Client: The target is a calcium-binding protein from Nocardioides: MLGLVVATLVVTAGPAAARVVEGTAGNDHLDGKDSADVLRAKAGDDLLHAFPGHDRLYGGSGRDALYGGPGDDVLRGGGGRDHLSANEGNDVLHAGGNDFIDAGRNRDHVIVRRAKPGMEIHCAEGRDRLTFHGSHRGVKVIGCEKVRTVR

The starting binder is: QKVRRRRGYLEVEIDGVKLDIFVGSLSNYYKRQRERLLNGKPLFVAVFAKAGPPLVRIENGKVEIIDKPKEISEELVRKAAKVLIRVLEEVEQ

Structure prediction before any mutation:
Amino acid sequence: MLGLVVATLVVTAGPAAARVVEGTAGNDHLDGKDSADVLRAKAGDDLLHAFPGHDRLYGGSGRDALYGGPGDDVLRGGGGRDHLSANEGNDVLHAGGNDFIDAGRNRDHVIVRRAKPGMEIHCAEGRDRLTFHGSHRGVKVIGCEKVRTVR
Amino acid sequence: QKVRRRRGYLEVEIDGVKLDIFVGSLSNYYKRQRERLLNGKPLFVAVFAKAGPPLVRIENGKVEIIDKPKEISEELVRKAAKVLIRVLEEVEQ
């Protein structure tokens, strides 16, 4: 009884959980803070700007622009044609369709599923990895050091 | 045009439309973007309005619209790119 109550309270007293910012079905502008953030834009054509921190950005459906900023970020465009810009840090970018990707600086990993013609990937500066799952006909790839296709 | 510099983006009003012009996420990144502009290296710019972001490449003095929603005119996007170019050229004056 006492041990259970104390354990329950102590479990919730650790470092603050990542800040979660959620959008609407409309077009939103979501800003993070200089902490670790989770930005979920949902539907609509959205802009996500996470600022410094180790952030997770989810565009959802629609045409989204995701800016990771400094820190090791995870960017997921979702459906629609998205613009993913990770900037500085060792970032992981999940892209698909005909997204536009700018991995930015440092060592990034771009992971592509269901690529379509019109996709354009700039690995920019750093030693970046690019992994394609399946066909990537008509995809423009610029400046990626390690390119791998699986399946 | 009234231009405000924000952390990593510009706020501007062009032809009565309020826009956010994104070229970087860090304060002081305008110096690096200026260097890229002046050295003919590509800039990738997102212009956000309520109708979704157009994507623009600026390279060697050329502005190429990579993607644009139908609700935003090509003319407005090009004016926004010109504002960014002017700001970057003036950043160390």

Consultant: Every structure and binding change discussed here is a computed prediction, not a measurement.

Client: Does the binder mutation Pro53→Leu weaken or strengthen its grip?

Consultant: It strengthens the predicted grip. Proline at this strand position touches only target Ala65, while leucine also reaches Leu47 and Asp64. The longer nonpolar side chain probably covers the target's strands more fully. This becomes the incumbent, the design to beat.

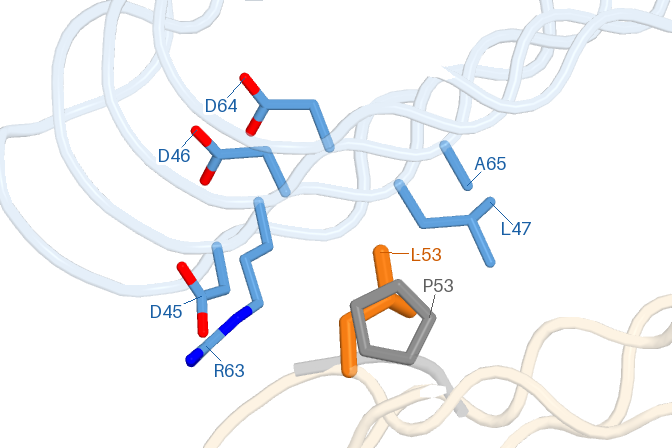
Pro53→Leu near target Leu47, Asp64 and Ala65, with the old side chain gray, the new orange and target residues blue. Each close-up shows one of several predicted models, with close polar atoms joined by dashes; the discussion ignores those that don't recur across predictions.

Client: Would Phe44→His with Leu53→Ile make the binder better?

Consultant: Probably not; predicted binding looks unchanged. His44 keeps the ring contacts with target Phe100 and His122 and adds a hydrogen bond to Asp102. Ile53 trades target Asp64 for Asp45 and Asp46. Their separate effects are unknown, and neither is kept.

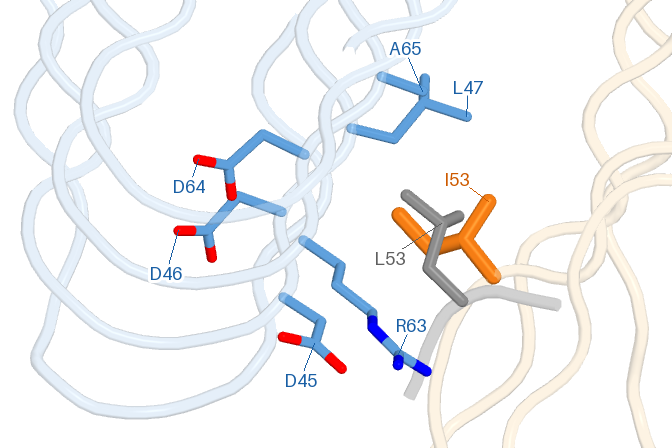
Leu53→Ile near target Asp45, Asp46, Leu47, Asp64 and Ala65.

Client: Characterise the binding outcome of Phe48→Ile.

Consultant: Severely impaired, in the prediction. From its strand, the binder's Phe48 lies against target Asn27, Asp28, His29 and Leu47; isoleucine retains only Leu47. A smaller, branched side chain apparently cannot replace the broad ring, so phenylalanine stays.

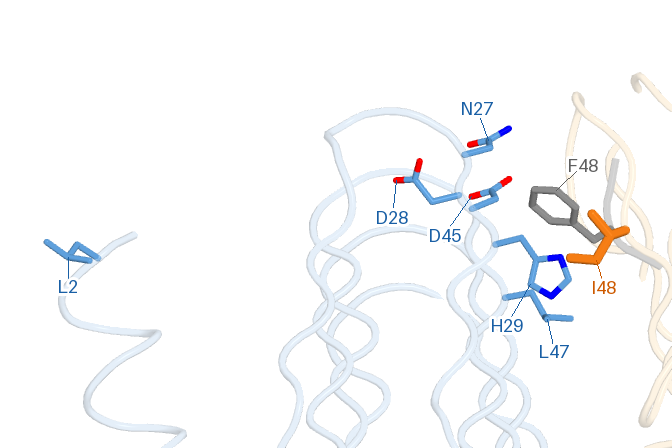
Phe48→Ile near target Asn27, Asp28, His29 and Leu47.

Client: Does the Arg32→Lys variant show enhanced affinity over the incumbent?

Consultant: No, predicted affinity is comparable. Lysine on this binder helix gains a salt bridge to target Glu88 but, like arginine, sits near the positive Arg105. The repulsion presumably persists, and Arg32 stays.

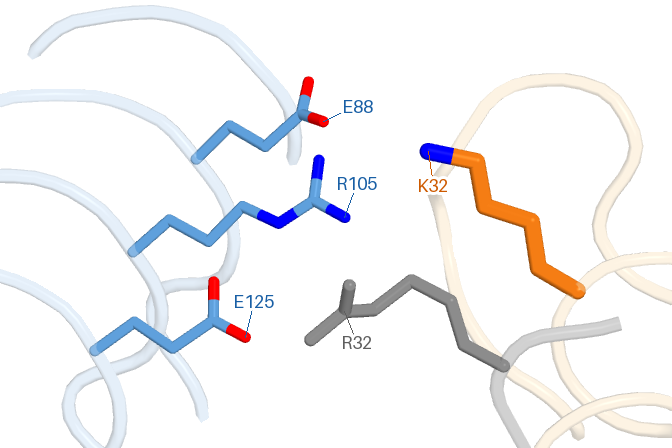
Arg32→Lys near target Glu88, Arg105 and Glu125.

Client: True or false: Pro54→Ala strengthens binding.

Consultant: True, modelled binding improves, although neither residue steadily touches the target. Next door, binder Leu53 gains a backbone hydrogen bond to target Asp45, and binder Phe44 reaches target His83. Proline restricts backbone shape, so removing it may let the strand settle better. Ala54 joins the incumbent.

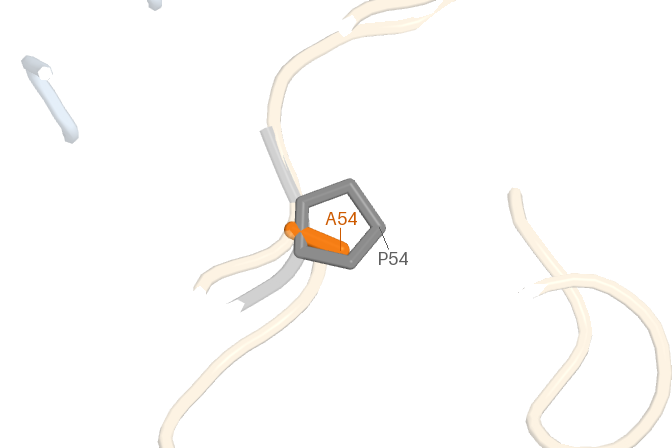
Pro54→Ala, with no target residue close enough to draw.

Client: Do Tyr9→Phe and Leu26→Val together weaken or strengthen the grip?

Consultant: Neither, the computed grip is essentially unchanged. Either ring at strand position 9 meets target His29, suggesting the hydroxyl is dispensable. In the binder's loop, the shorter Val26 keeps target Phe51 and Pro52 but loses Pro70. The incumbent stands.

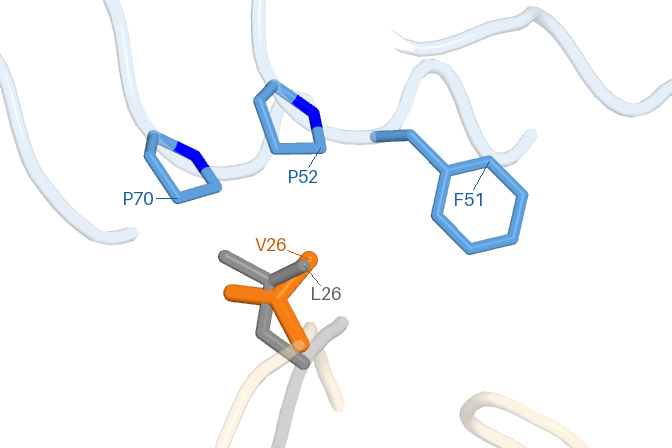
Leu26→Val near target Phe51, Pro52 and Pro70.

Client: Would Phe48→Ile make the binder better now that Ala54 is present?

Consultant: Probably not; predicted binding looks worse. Isoleucine touches target Asp46 and Leu47 but again gives up Asn27, Asp28 and His29. The ring's reach seems to matter in both backgrounds, and it stays.

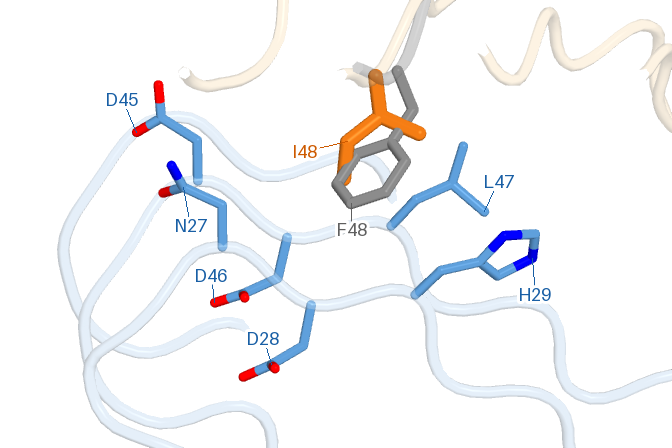
Phe48→Ile near target Asn27, Asp28, His29, Asp46 and Leu47.

Client: Characterise the outcome of Ser25→Ala.

Consultant: Unchanged binding, as modelled. This loop serine only grazes target Asn87, whereas alanine rests against target His49 and hydrogen-bonds to it through the backbone. The added contacts bring no evident benefit, so serine remains.

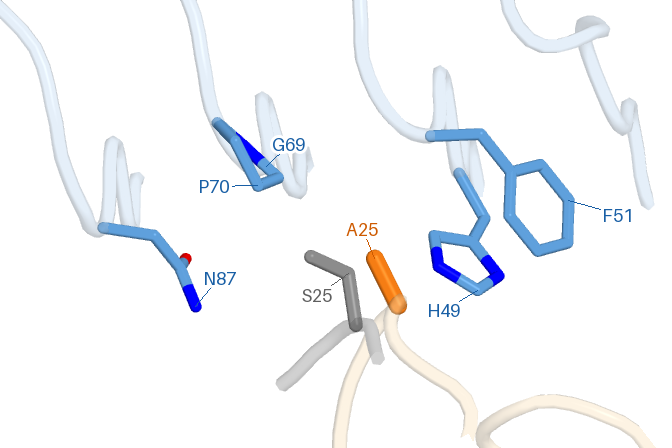
Ser25→Ala near target His49 and Asn87.

Client: Does Leu26→Met enhance affinity over the incumbent?

Consultant: No, expected affinity is comparable. The flexible methionine keeps target Phe51 and Pro70 and exchanges Pro52 for His49. This loop position appears to accept several nonpolar shapes. Leucine is retained.

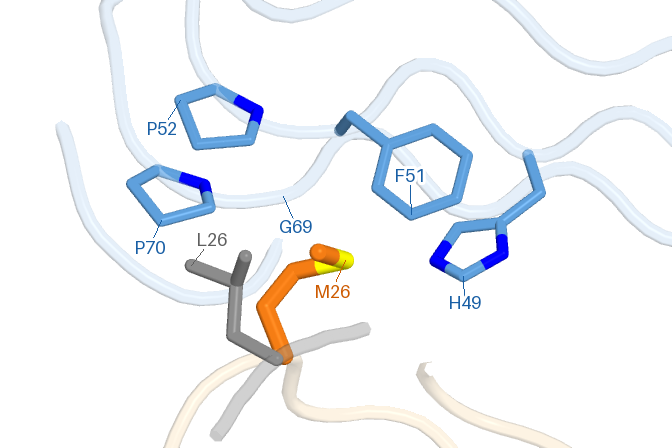
Leu26→Met near target His49, Phe51, Pro52 and Pro70.

Client: True or false: Phe44→Met strengthens binding.

Consultant: False; predicted binding is essentially unchanged. Methionine holds target His83 and Phe100 but loses Asp102 and His122, while binder Tyr29 picks up target Asn87. A ring seems optional at this strand position, though the incumbent keeps it.

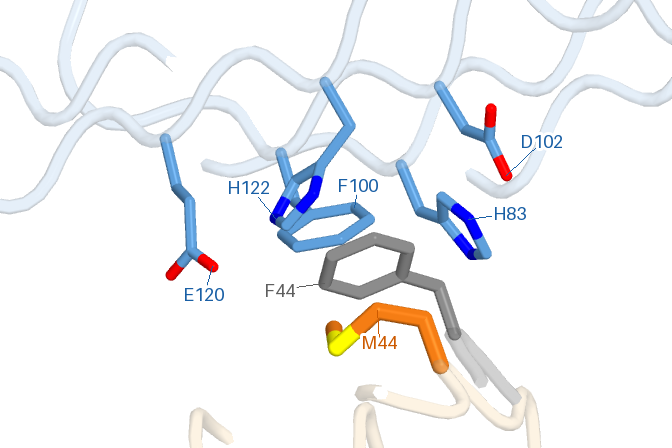
Phe44→Met near target His83, Phe100, Asp102 and His122.

Client: Do Val45→Asn and Lys50→Tyr weaken or strengthen the grip?

Consultant: They greatly weaken the predicted grip. In the incumbent, Val45 brushes target Tyr67 and His83, and loop residue Lys50 makes a backbone hydrogen bond to target Asn27. The variant cannot be reliably placed on the target, so there are no new contacts to interpret. Asparagine suits strands less well than valine, but either mutation could be responsible. Both are dropped.

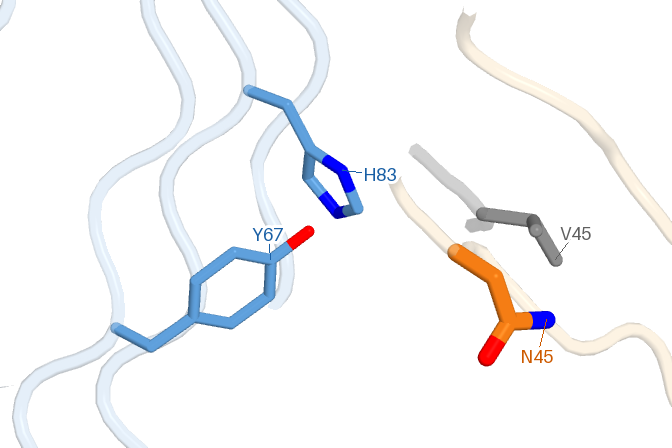
Val45→Asn near target Tyr67 and His83.

Client: Would Val45→Leu with Ala46→His make the binder better?

Consultant: Probably not; modelled binding looks worse. Leu45 has no stable target contact. Ala46 touches target Tyr67 and forms a backbone hydrogen bond with it; histidine reaches Ala65 and hydrogen-bonds to Tyr67 and His83. However, binder Leu53 loses its bond to target Asp45, and binder Phe44 leaves target His122. Added bulk may displace the neighbours, and neither mutation is kept.

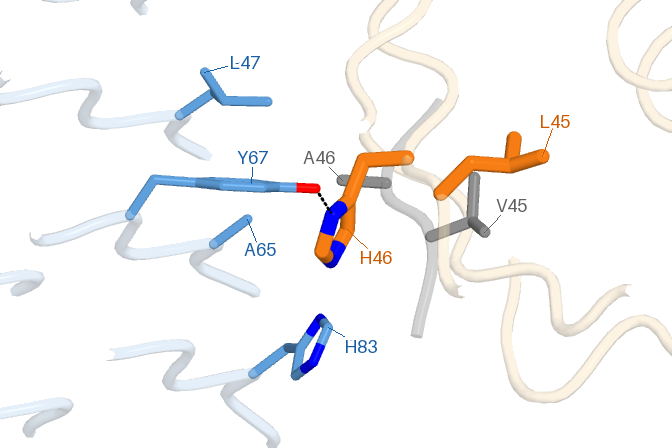
Ala46→His and Val45→Leu near target Ala65, Tyr67 and His83.

Client: Characterise the outcome of Ala46→Leu with Arg57→Ile.

Consultant: Predicted binding is greatly impaired. Leu46 spreads across target Ala65, Tyr67 and His83, while binder Phe44 loses that histidine. On the next strand, Ile57 touches target Phe100 but forfeits arginine's salt bridge to Glu120. Crowding, the lost charge pairing or both could explain it; this round cannot separate them. The incumbent stands.

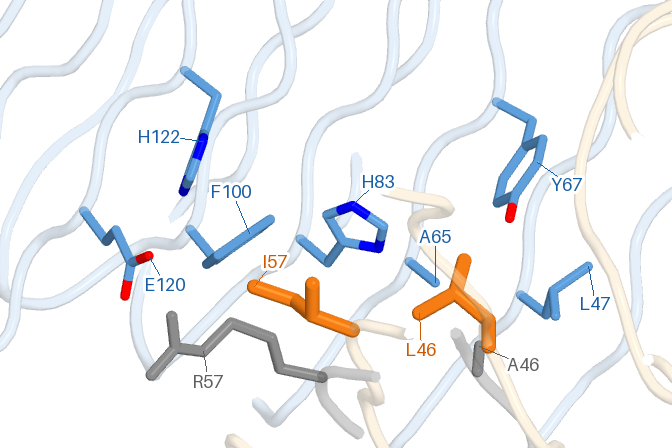
Ala46→Leu and Arg57→Ile near target Tyr67, His83, Phe100 and Glu120.

Client: Does Asp20→Lys with Pro42→Val enhance affinity over the incumbent?

Consultant: Yes, predicted affinity is enhanced. The direct contacts hardly explain it: strand position 20 still hydrogen-bonds to target His29, and loop position 42 still touches target His122. Elsewhere, binder Arg36 gains a salt bridge to target Asp102, while some packing is lost. Lysine may suit this acid-rich target, or valine may relax the loop. Both enter the incumbent, with neither credited alone.

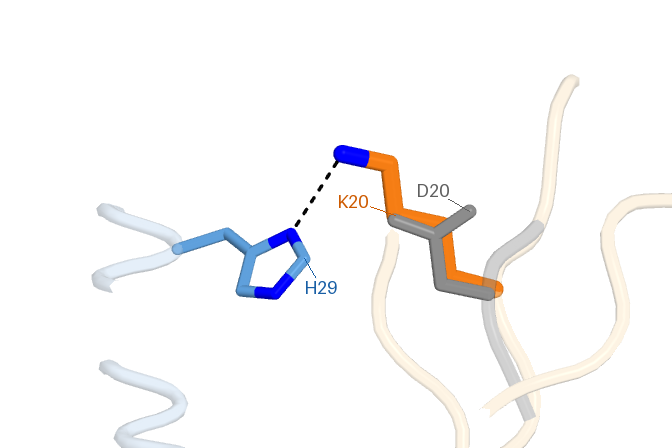
Asp20→Lys near target His29.

Client: True or false: Lys50→Glu strengthens binding.

Consultant: False; computed binding is about the same. The backbone hydrogen bond to target Asn27 survives the charge reversal, suggesting that charge matters little here. Lysine stays.

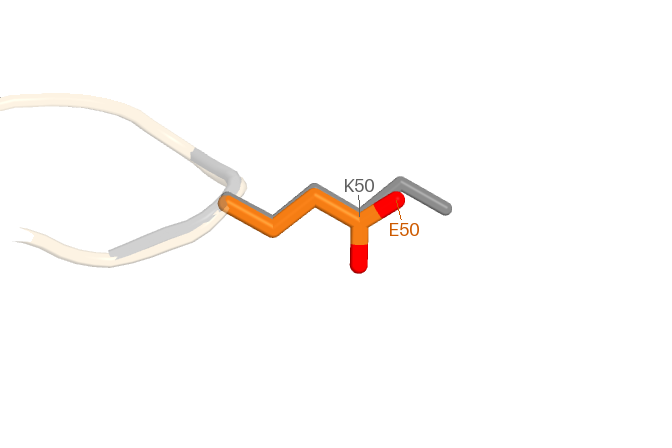
Lys50→Glu, with no target residue close enough to draw.

Client: Does Phe48→Asn weaken or strengthen the grip?

Consultant: It sharply weakens the modelled grip. Small, polar asparagine only skims target His29 and Leu47 and loses Asn27 and Asp28. Binder Phe22 also parts from target His29. Lost ring coverage is again the likely cause, so Phe48 remains.

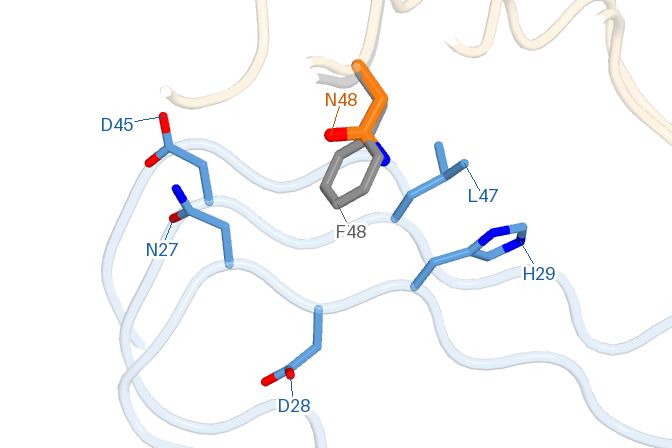
Phe48→Asn near target Asn27, Asp28, His29 and Leu47.

Client: Would Ile66→Thr make the binder better?

Consultant: Probably not; predicted binding looks unchanged. Threonine keeps this strand's backbone hydrogen bond to target Arg81 but loses isoleucine's packing against Arg81 and Phe100. Binder Arg57 now meets target Phe100, perhaps compensating. Isoleucine stays.

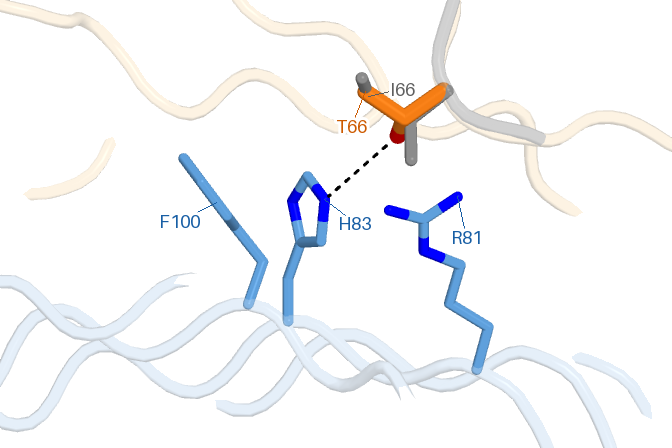
Ile66→Thr near target Arg81, His83 and Phe100.

Client: Which design is best overall?

Consultant: The one carrying Pro53→Leu, Pro54→Ala, Asp20→Lys and Pro42→Val. It has a confidently modelled interface and is predicted to bind far better than the start: QKVRRRRGYLEVEIDGVKLKIFVGSLSNYYKRQRERLLNGKVLFVAVFAKAGLALVRIENGKVEIIDKPKEISEELVRKAAKVLIRVLEEVEQ

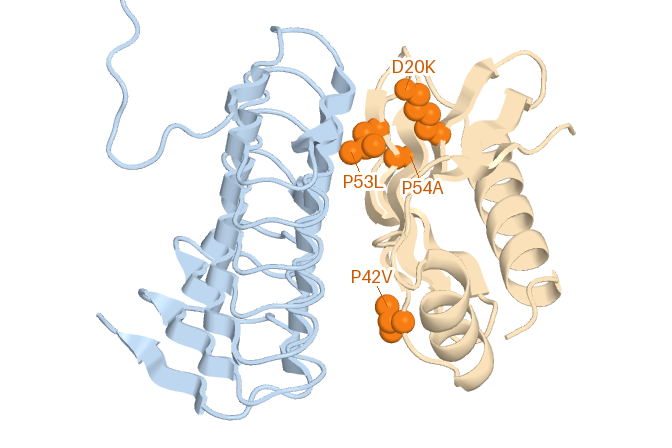
The final complex, with the target pale blue, the binder pale orange and mutated side chains as orange spheres.

Client: What does this target want from a binder?

Consultant: The predictions favor nonpolar side chains laid across the target's strands. The clearest preference is phenylalanine at binder position 48, covering target Asn27 to His29 and Leu47. Leucine beats proline at 53, beside target Ala65, and alanine beats proline at 54. Lys20 and Val42 are favored as a pair.

Binder position 44, against target Phe100, accepts phenylalanine or methionine, and positions 25, 26, 32 and 66 also tolerate the changes tried. Binder Phe22 and the salt bridges from binder Arg7, Arg36 and Asp67 to target Asp34, Asp102 and Arg63, respectively, belong to the modelled interface but remain untested.

The predictions discourage shrinking Phe48. They also lean toward keeping binder Val45, a small residue at 46, and Arg57 opposite target Glu120, and away from tyrosine at 50, although that evidence comes from paired mutations. Extra contacts alone do not promise better predicted binding, especially when neighbouring ones are lost.